Sequence changes in a minibinder against a putative restriction endonuclease domain

The target is a putative restriction endonuclease domain-containing protein from Bacteroidota.

Target sequence: MSTTVALSEYEIERGKPMPDKNHAFIQENLLFLIKLMYREKYRVLPEVNLDLPVRERIPDLAIYPMMKFVPDENEIRMKQAPLCAIEILSAKQDLSELMTKRAEYFTGGVLSYWLVLPALYTIYVFSSPTEYQIFSGKDKLYDAKLDIELNLEEVFQ

Starting binder sequence: MSPEEIRELAEEYRDASGFSDPEEMERVINKLLRENPDIRDKEVRRQINSLIRLYMRLSDKLQ

All structures and effects on binding described here come from computational prediction, not from laboratory measurement.

The first mutant combines p.Phe19Asp, p.Asn30Met, p.Met56Ile and p.Ser59Phe, and it is predicted to bind more tightly than the starting design. Binder residue 30, in helix 2, trades hydrogen bonds to target Asp94 and Leu95 for packing against both. In helix 3, Phe59 reaches target Ser96 and Met99, where serine made no lasting contact, while Ile56 keeps methionine's contacts except for target Phe126. Residue 19 lies off the interface. Added nonpolar contact plausibly explains the gain, though no single change can be credited. This mutant becomes the parent sequence, the basis for further changes and comparisons.

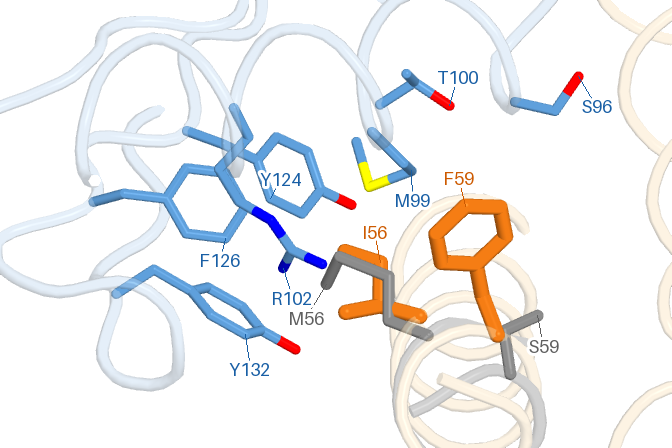
Changes p.Met56Ile and p.Ser59Phe near target Ser96, Met99 and Tyr124, with old side chains gray, new ones orange and target residues blue. Here and below, any dashes link polar atoms that lie close in one sampled model; some don't hold up in repeat predictions, and the text doesn't count them.

According to the model, p.Arg34Leu, p.Arg45Thr, p.Ile52Val and p.Phe59Tyr together appear neutral. The binder loses Arg34's salt bridge to target Asp94 and most of Arg45's contact with target Leu120. Val52 still meets target Tyr124, and the hydroxyl of Tyr59 adds a hydrogen bond to target Thr100. Either the losses are cheap or the gain offsets them. The parent sequence stays.

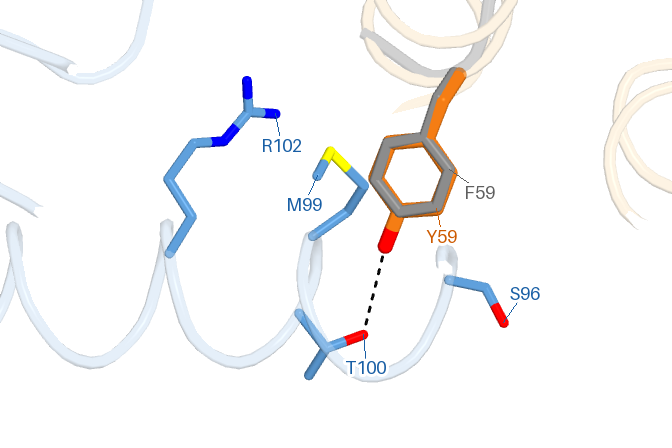
Change p.Phe59Tyr near target Ser96, Met99 and Thr100.

For p.Ile29Lys, p.Leu33Gln, p.Asn36Val and p.Ile56Gln, the predicted effect is strongly unfavorable, and the binder cannot be placed reliably. In the parent sequence, Ile29 rests on target Leu95, Leu33 on Ala119 and Leu120, and Ile56 on Met99, Tyr124 and Tyr132; Asn36 only grazes the target. Polar groups are costly to bury against such nonpolar surfaces, which probably explains the result.

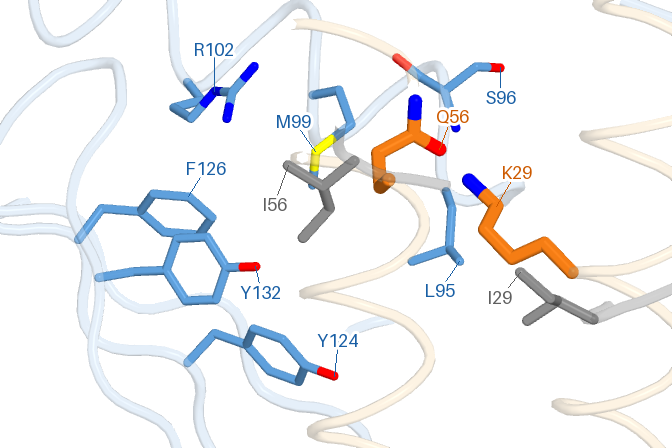
Changes p.Ile56Gln and p.Ile29Lys, overlaid on the parent pose, near target Leu95, Met99 and Tyr124.

With p.Glu23Lys, p.Leu33Glu, p.Arg45Lys and p.Asp60Glu, the modelled interaction suffers badly, leaving no trustworthy arrangement. Binder residue 23 had no stable contact, and the changes at 45 and 60 conserve charge. Suspicion therefore falls on Glu33, which puts a carboxylate where leucine covered target Ala119 and Leu120.

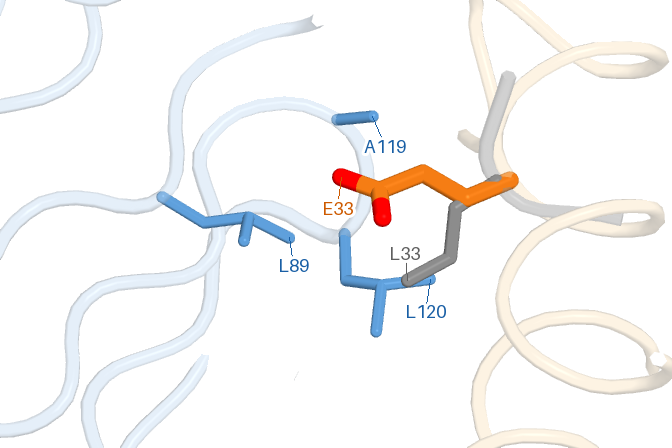
Change p.Leu33Glu near target Leu89, Ala119 and Leu120.

The p.Asn49Leu, p.Arg53Asn, p.Arg57Glu and p.Leu58Lys mutant looks like a wash in the prediction. Binder residue 49 gives up its hydrogen bond to target Tyr124 and lies against Thr122 and Tyr124. Asn53 hydrogen-bonds to target Tyr124 and Tyr132, where arginine leaned on Tyr132 and Ile134. Residues 57 and 58 stay clear of the target. The contacts are rearranged without evident profit, and the parent sequence is retained.

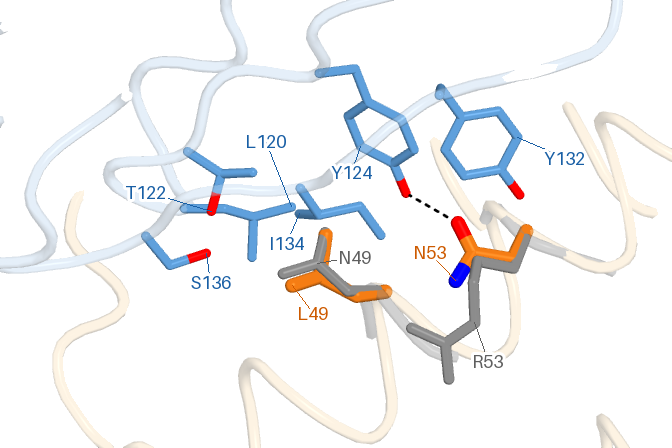
Changes p.Asn49Leu and p.Arg53Asn near target Thr122, Tyr124 and Tyr132.

Under p.Asn49Pro, p.Ile52Glu and p.Tyr55Trp, predicted engagement of the target wanes sharply, and no dependable complex emerges. Each change could contribute. Proline tends to break a helix, glutamate brings charge to where binder Ile52 met target Tyr124, and tryptophan may not reproduce Tyr55's fit against target Leu95 or its hydrogen bond to the Ser96 backbone.

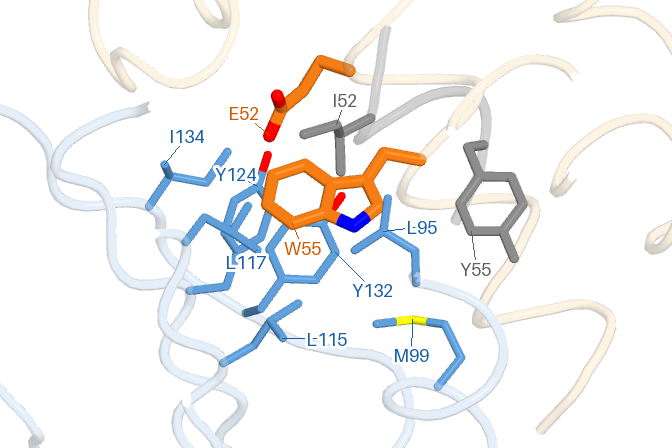
Changes p.Tyr55Trp and p.Ile52Glu, overlaid on the parent pose, near target Leu95 and Tyr124.

Next come p.Leu33Arg, p.Arg34Lys, p.Arg45Lys and p.Arg53Gln, giving a far looser predicted binder with an uncertain position. The binder's arginines at 34, 45 and 53 have each been replaced before in neutral mutants. Leu33, by contrast, has now become neutral polar, negative and positive, always with heavy losses. The target surface around Leu120 seems to want a hydrophobic partner.

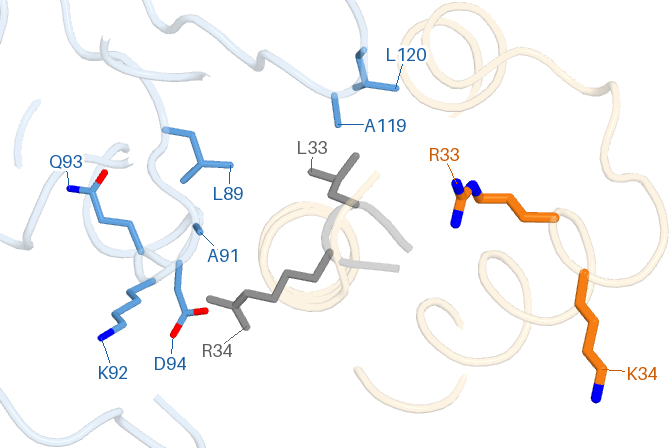
Changes p.Arg34Lys and p.Leu33Arg, overlaid on the parent pose, near target Asp94, Ala119 and Leu120.

Together, p.Arg27Ser, p.Pro37Thr, p.Arg40Lys and p.Phe59Tyr appear to leave predicted binding level. Binder residues 27 and 37 have little or no contact, and Lys40 only brushes target Tyr121, on which arginine rested. Tyr59 again bonds to target Thr100 while Ile56 again loses target Met99, so the added hydroxyl may come at the expense of neighboring packing. The parent sequence stands.

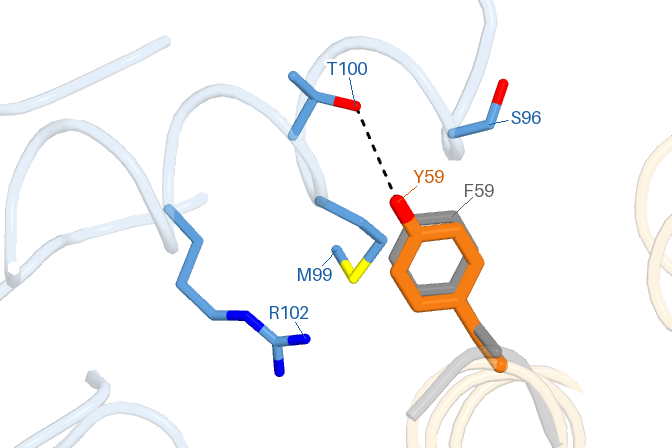
Change p.Phe59Tyr beside target Met99, Thr100 and Arg102.

The computed effect of p.Arg27Val, p.Arg34Trp and p.Ile48Gly is very unfavorable, with no credible binding geometry. Glycine removes the side chain that binder Ile48 laid on target Leu120 and may also loosen helix 3. Bulky Trp34 could crowd the target loop from Ala91 to Asp94, where arginine made polar contacts. Residue 27, outside the interface, is a less likely cause.

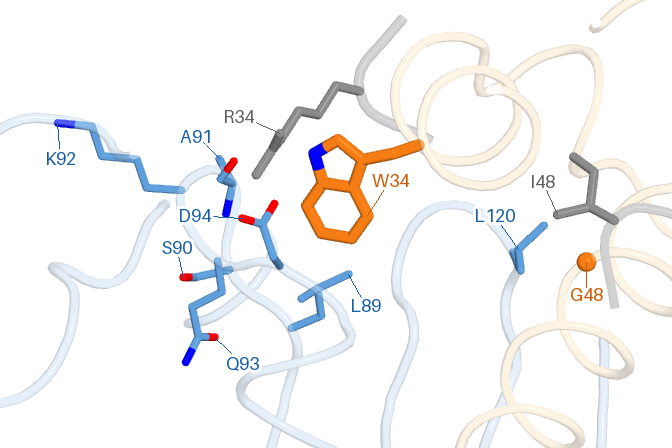
Changes p.Arg34Trp and p.Ile48Gly, overlaid on the parent pose, near target Asp94 and Leu120.

Given p.Asn36Trp, p.Ile39Val and p.Asn49Tyr, the predicted interaction suffers greatly. Tyr49 leaves target Tyr124 for Leu120 and forms hydrogen bonds to Thr122 and Ser136, but the binder's loop comes away. Trp36 finds no partner, Val39 loses isoleucine's packing on target Leu120 and its backbone hydrogen bond to Ala119, and Asp38 releases target Tyr121. The new bonds apparently cannot make up for the loop.

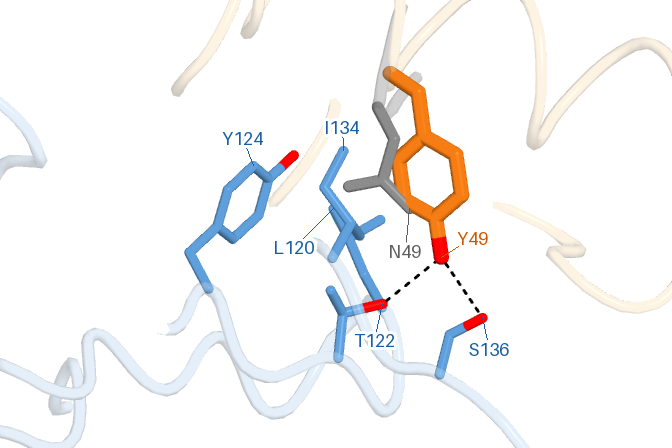
Change p.Asn49Tyr near target Leu120, Thr122 and Ser136.

The p.Glu23Ile, p.Ile52Leu and p.Asp60Thr mutant looks like a step backward in the model. Binder residue 23 remains off the interface, and Leu52 adds target Leu95 to its contact with Tyr124. Thr60 touches target Thr130 but replaces the salt bridge to Arg102 with a hydrogen bond. That lost charge pairing may outweigh the extra packing.

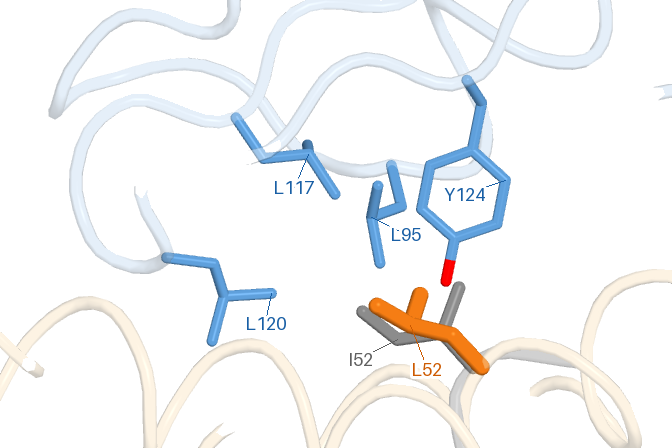
Change p.Ile52Leu near target Leu95 and Tyr124.

With p.Arg27Tyr, p.Arg34Thr and p.Arg40Lys, modelled engagement persists essentially unchanged. Tyr27 makes no lasting contact, and Lys40 again skims target Tyr121. Thr34 abandons both the salt bridge to target Asp94 and the hydrogen bonds to the Ala91 and Gln93 backbone. Binder Arg34 thus seems dispensable, perhaps because water competes well for exposed polar groups. The parent sequence is kept.

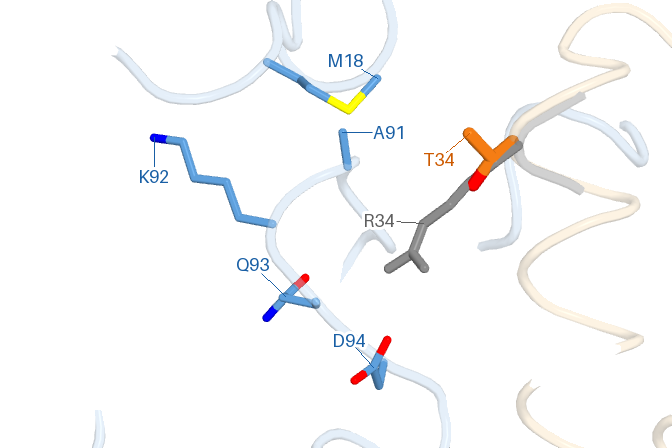
Change p.Arg34Thr near target Ala91, Gln93 and Asp94.

Now p.Glu26Tyr, p.Asp38Tyr, p.Ile39Val and p.Asn49Glu are evaluated, and the result is a much looser predicted binder. Tyr26 removes a like-charge pairing with target Asp94 and bonds to it, but forfeits glutamate's hydrogen bonds to Ser96 and the Leu95 backbone. Tyr38 preserves contact with target Tyr121, whereas Val39 loses Leu120 and Glu49 moves from Tyr124 to Ile134. Relieving a repulsion seems poor compensation for these losses.

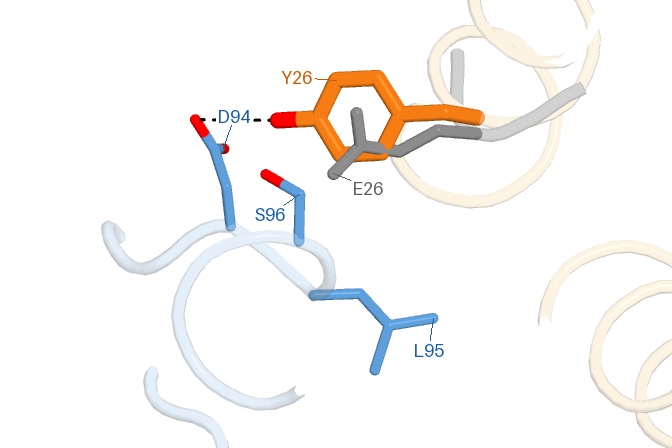
Change p.Glu26Tyr near target Asp94, Leu95 and Ser96.

In the prediction, p.Glu26Asp, p.Ile39Phe and p.Asn49Ile appear to compromise binding severely. The binder shifts, and none of the new residues holds the target, whereas their predecessors gripped target Ser96, Leu120 and Tyr124, respectively. Aspartate may be too short for glutamate's hydrogen bonds, and phenylalanine too large for the loop site, but the shift obscures individual causes.

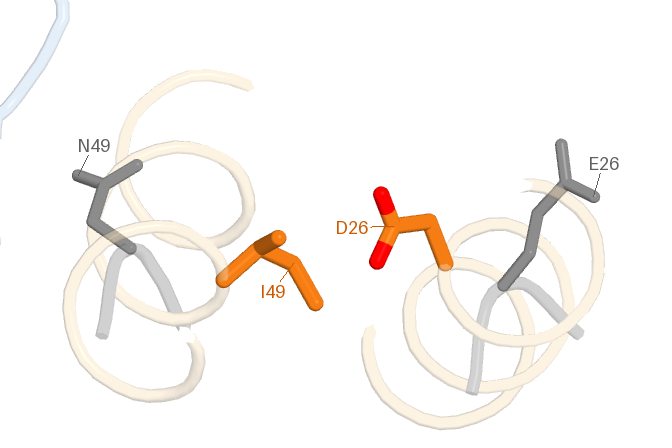
Changes p.Glu26Asp and p.Asn49Ile, with the old binder overlaid on the new pose and no target residue near enough to draw.

For p.Asp38Met, p.Ile39Met, p.Ile48Val and p.Ile56Ala, the computed effect is markedly unfavorable, and the binder's placement is unresolved. Met38 cannot match aspartate's hydrogen bond to target Tyr121. The other changes reshape or shrink isoleucines that covered target Leu120 or Met99 and its neighboring tyrosines. All the replacements are nonpolar, which suggests that size and shape matter too.

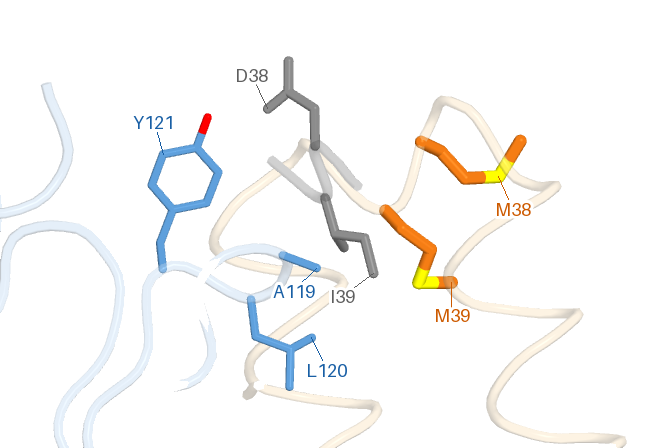
Changes p.Ile39Met and p.Asp38Met, overlaid on the parent pose, near target Ala119, Leu120 and Tyr121.

With p.Pro3Lys, p.Met30Asn, p.Tyr55Trp and p.Phe59Ser, the modelled interaction suffers heavily and yields no reliable structure. Binder residues 30 and 59 revert to their starting identities, giving up methionine and phenylalanine packing around target Leu95 and Met99. The starting design had a defined interface without these, and residue 3 makes no contact, so Trp55, seen in a second large loss, is suspect.

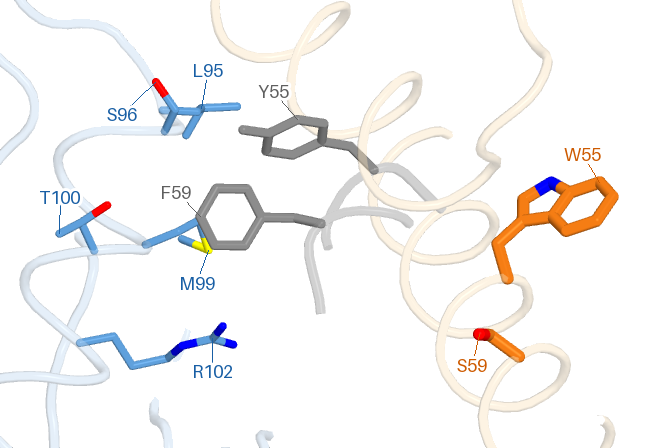
Changes p.Tyr55Trp and p.Phe59Ser, overlaid on the parent pose, near target Leu95, Ser96 and Met99.

The p.Gly18Asp, p.Asn49Leu and p.Arg53Asn mutant looks like an improvement in predicted binding. As before, Leu49 packs against target Thr122 and Tyr124, and Asn53 leaves Ile134 and bonds to Tyr124 and Tyr132, possibly replacing the bond Asn49 supplied. Binder Ile52 also regains target Leu95, and Arg40 bonds to target Tyr121. The same pair was neutral alongside changes at 57 and 58; since Asp18 does not touch the target either, contacts do not readily explain the difference. This mutant becomes the parent sequence.

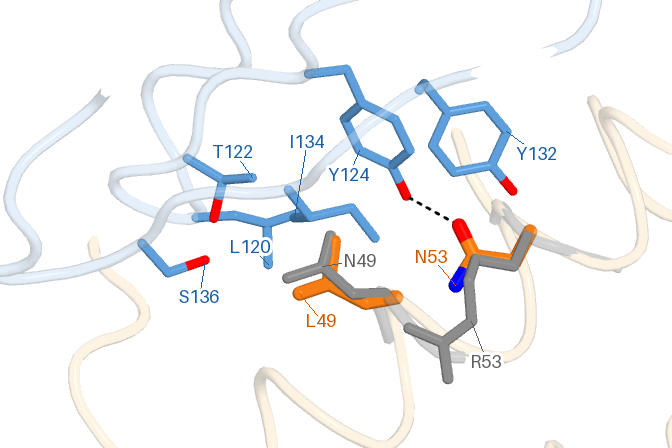
Changes p.Asn49Leu and p.Arg53Asn among target Thr122, Tyr124, Tyr132 and Ile134.

Under p.Val28Ala, p.Lys31Tyr and p.Leu62Glu, predicted engagement wanes. None of these binder positions holds the target before or after, although Met30 loses the contact it has with target Leu89 in the new parent sequence. An indirect effect on the binder's helices is possible, but the cause is unclear.

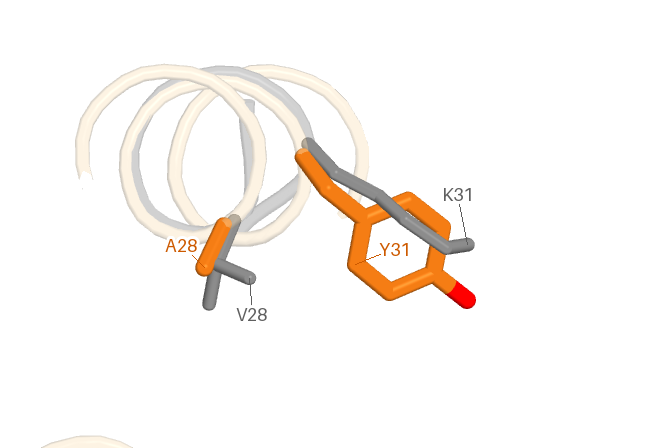
Changes p.Lys31Tyr and p.Val28Ala, with no target residue near enough to draw.

The set p.Met30Leu, p.Ile39Leu, p.Arg40Asn and p.Asn53Gln gives a looser predicted binder than the parent sequence. Leu30 no longer reaches target Leu89. Leu39 still touches target Ala119 and Leu120 but loses the backbone hydrogen bond, and binder residues 38 and 40 both lose their bonds to target Tyr121. Gln53 trades the tyrosine hydrogen bonds for contact with target Ile134. Mostly conservative changes thus seem to erode the fit in several places.

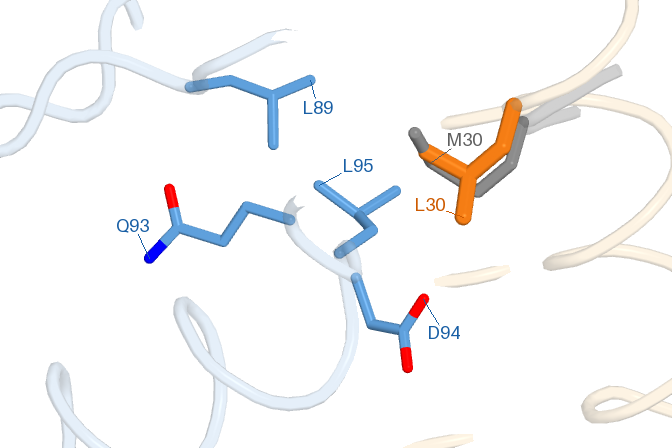
Change p.Met30Leu near target Leu89, Asp94 and Leu95.

The best design overall carries p.Gly18Asp, p.Phe19Asp, p.Asn30Met, p.Asn49Leu, p.Arg53Asn, p.Met56Ile and p.Ser59Phe. It is predicted to bind better than the starting design, with a confidently modelled interface.

Final binder sequence: MSPEEIRELAEEYRDASDDSDPEEMERVIMKLLRENPDIRDKEVRRQILSLINLYIRLFDKLQ

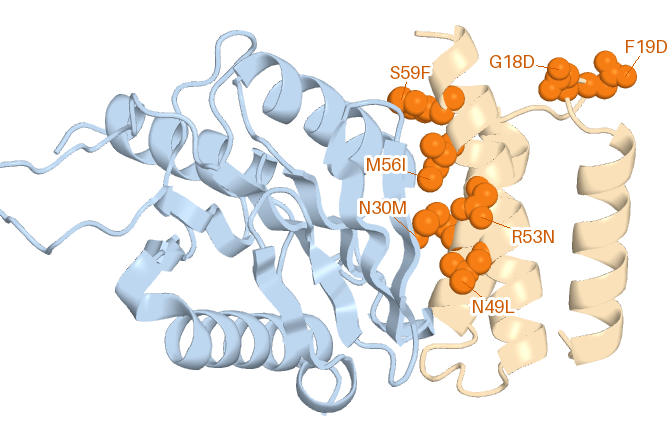
The final complex, with the target pale blue, the binder pale orange and side chains that differ from the start as orange spheres.

The predictions favor well-fitted nonpolar side chains: binder Ile29, Met30 and Tyr55 around target Leu95; Leu33, Ile39 and Ile48 around target Leu120; and Leu49, Ile52, Ile56 and Phe59 across target Tyr124 and Met99. They also favor polar partners, with binder Glu26 at target Ser96, Asp38 at Tyr121, Asn53 at Tyr124 and Tyr132, and Asp60 at Arg102. Position 59 accepts either phenylalanine or tyrosine, and 34 accepts leucine or threonine.

Because changes always come in groups, individual assignments remain inferences. Even so, the predictions argue against polar or charged residues at binder positions 29, 33, 52 and 56, shrinking 48 or 56, tryptophan at 55, proline within helix 3, and replacing Glu26 or Ile39.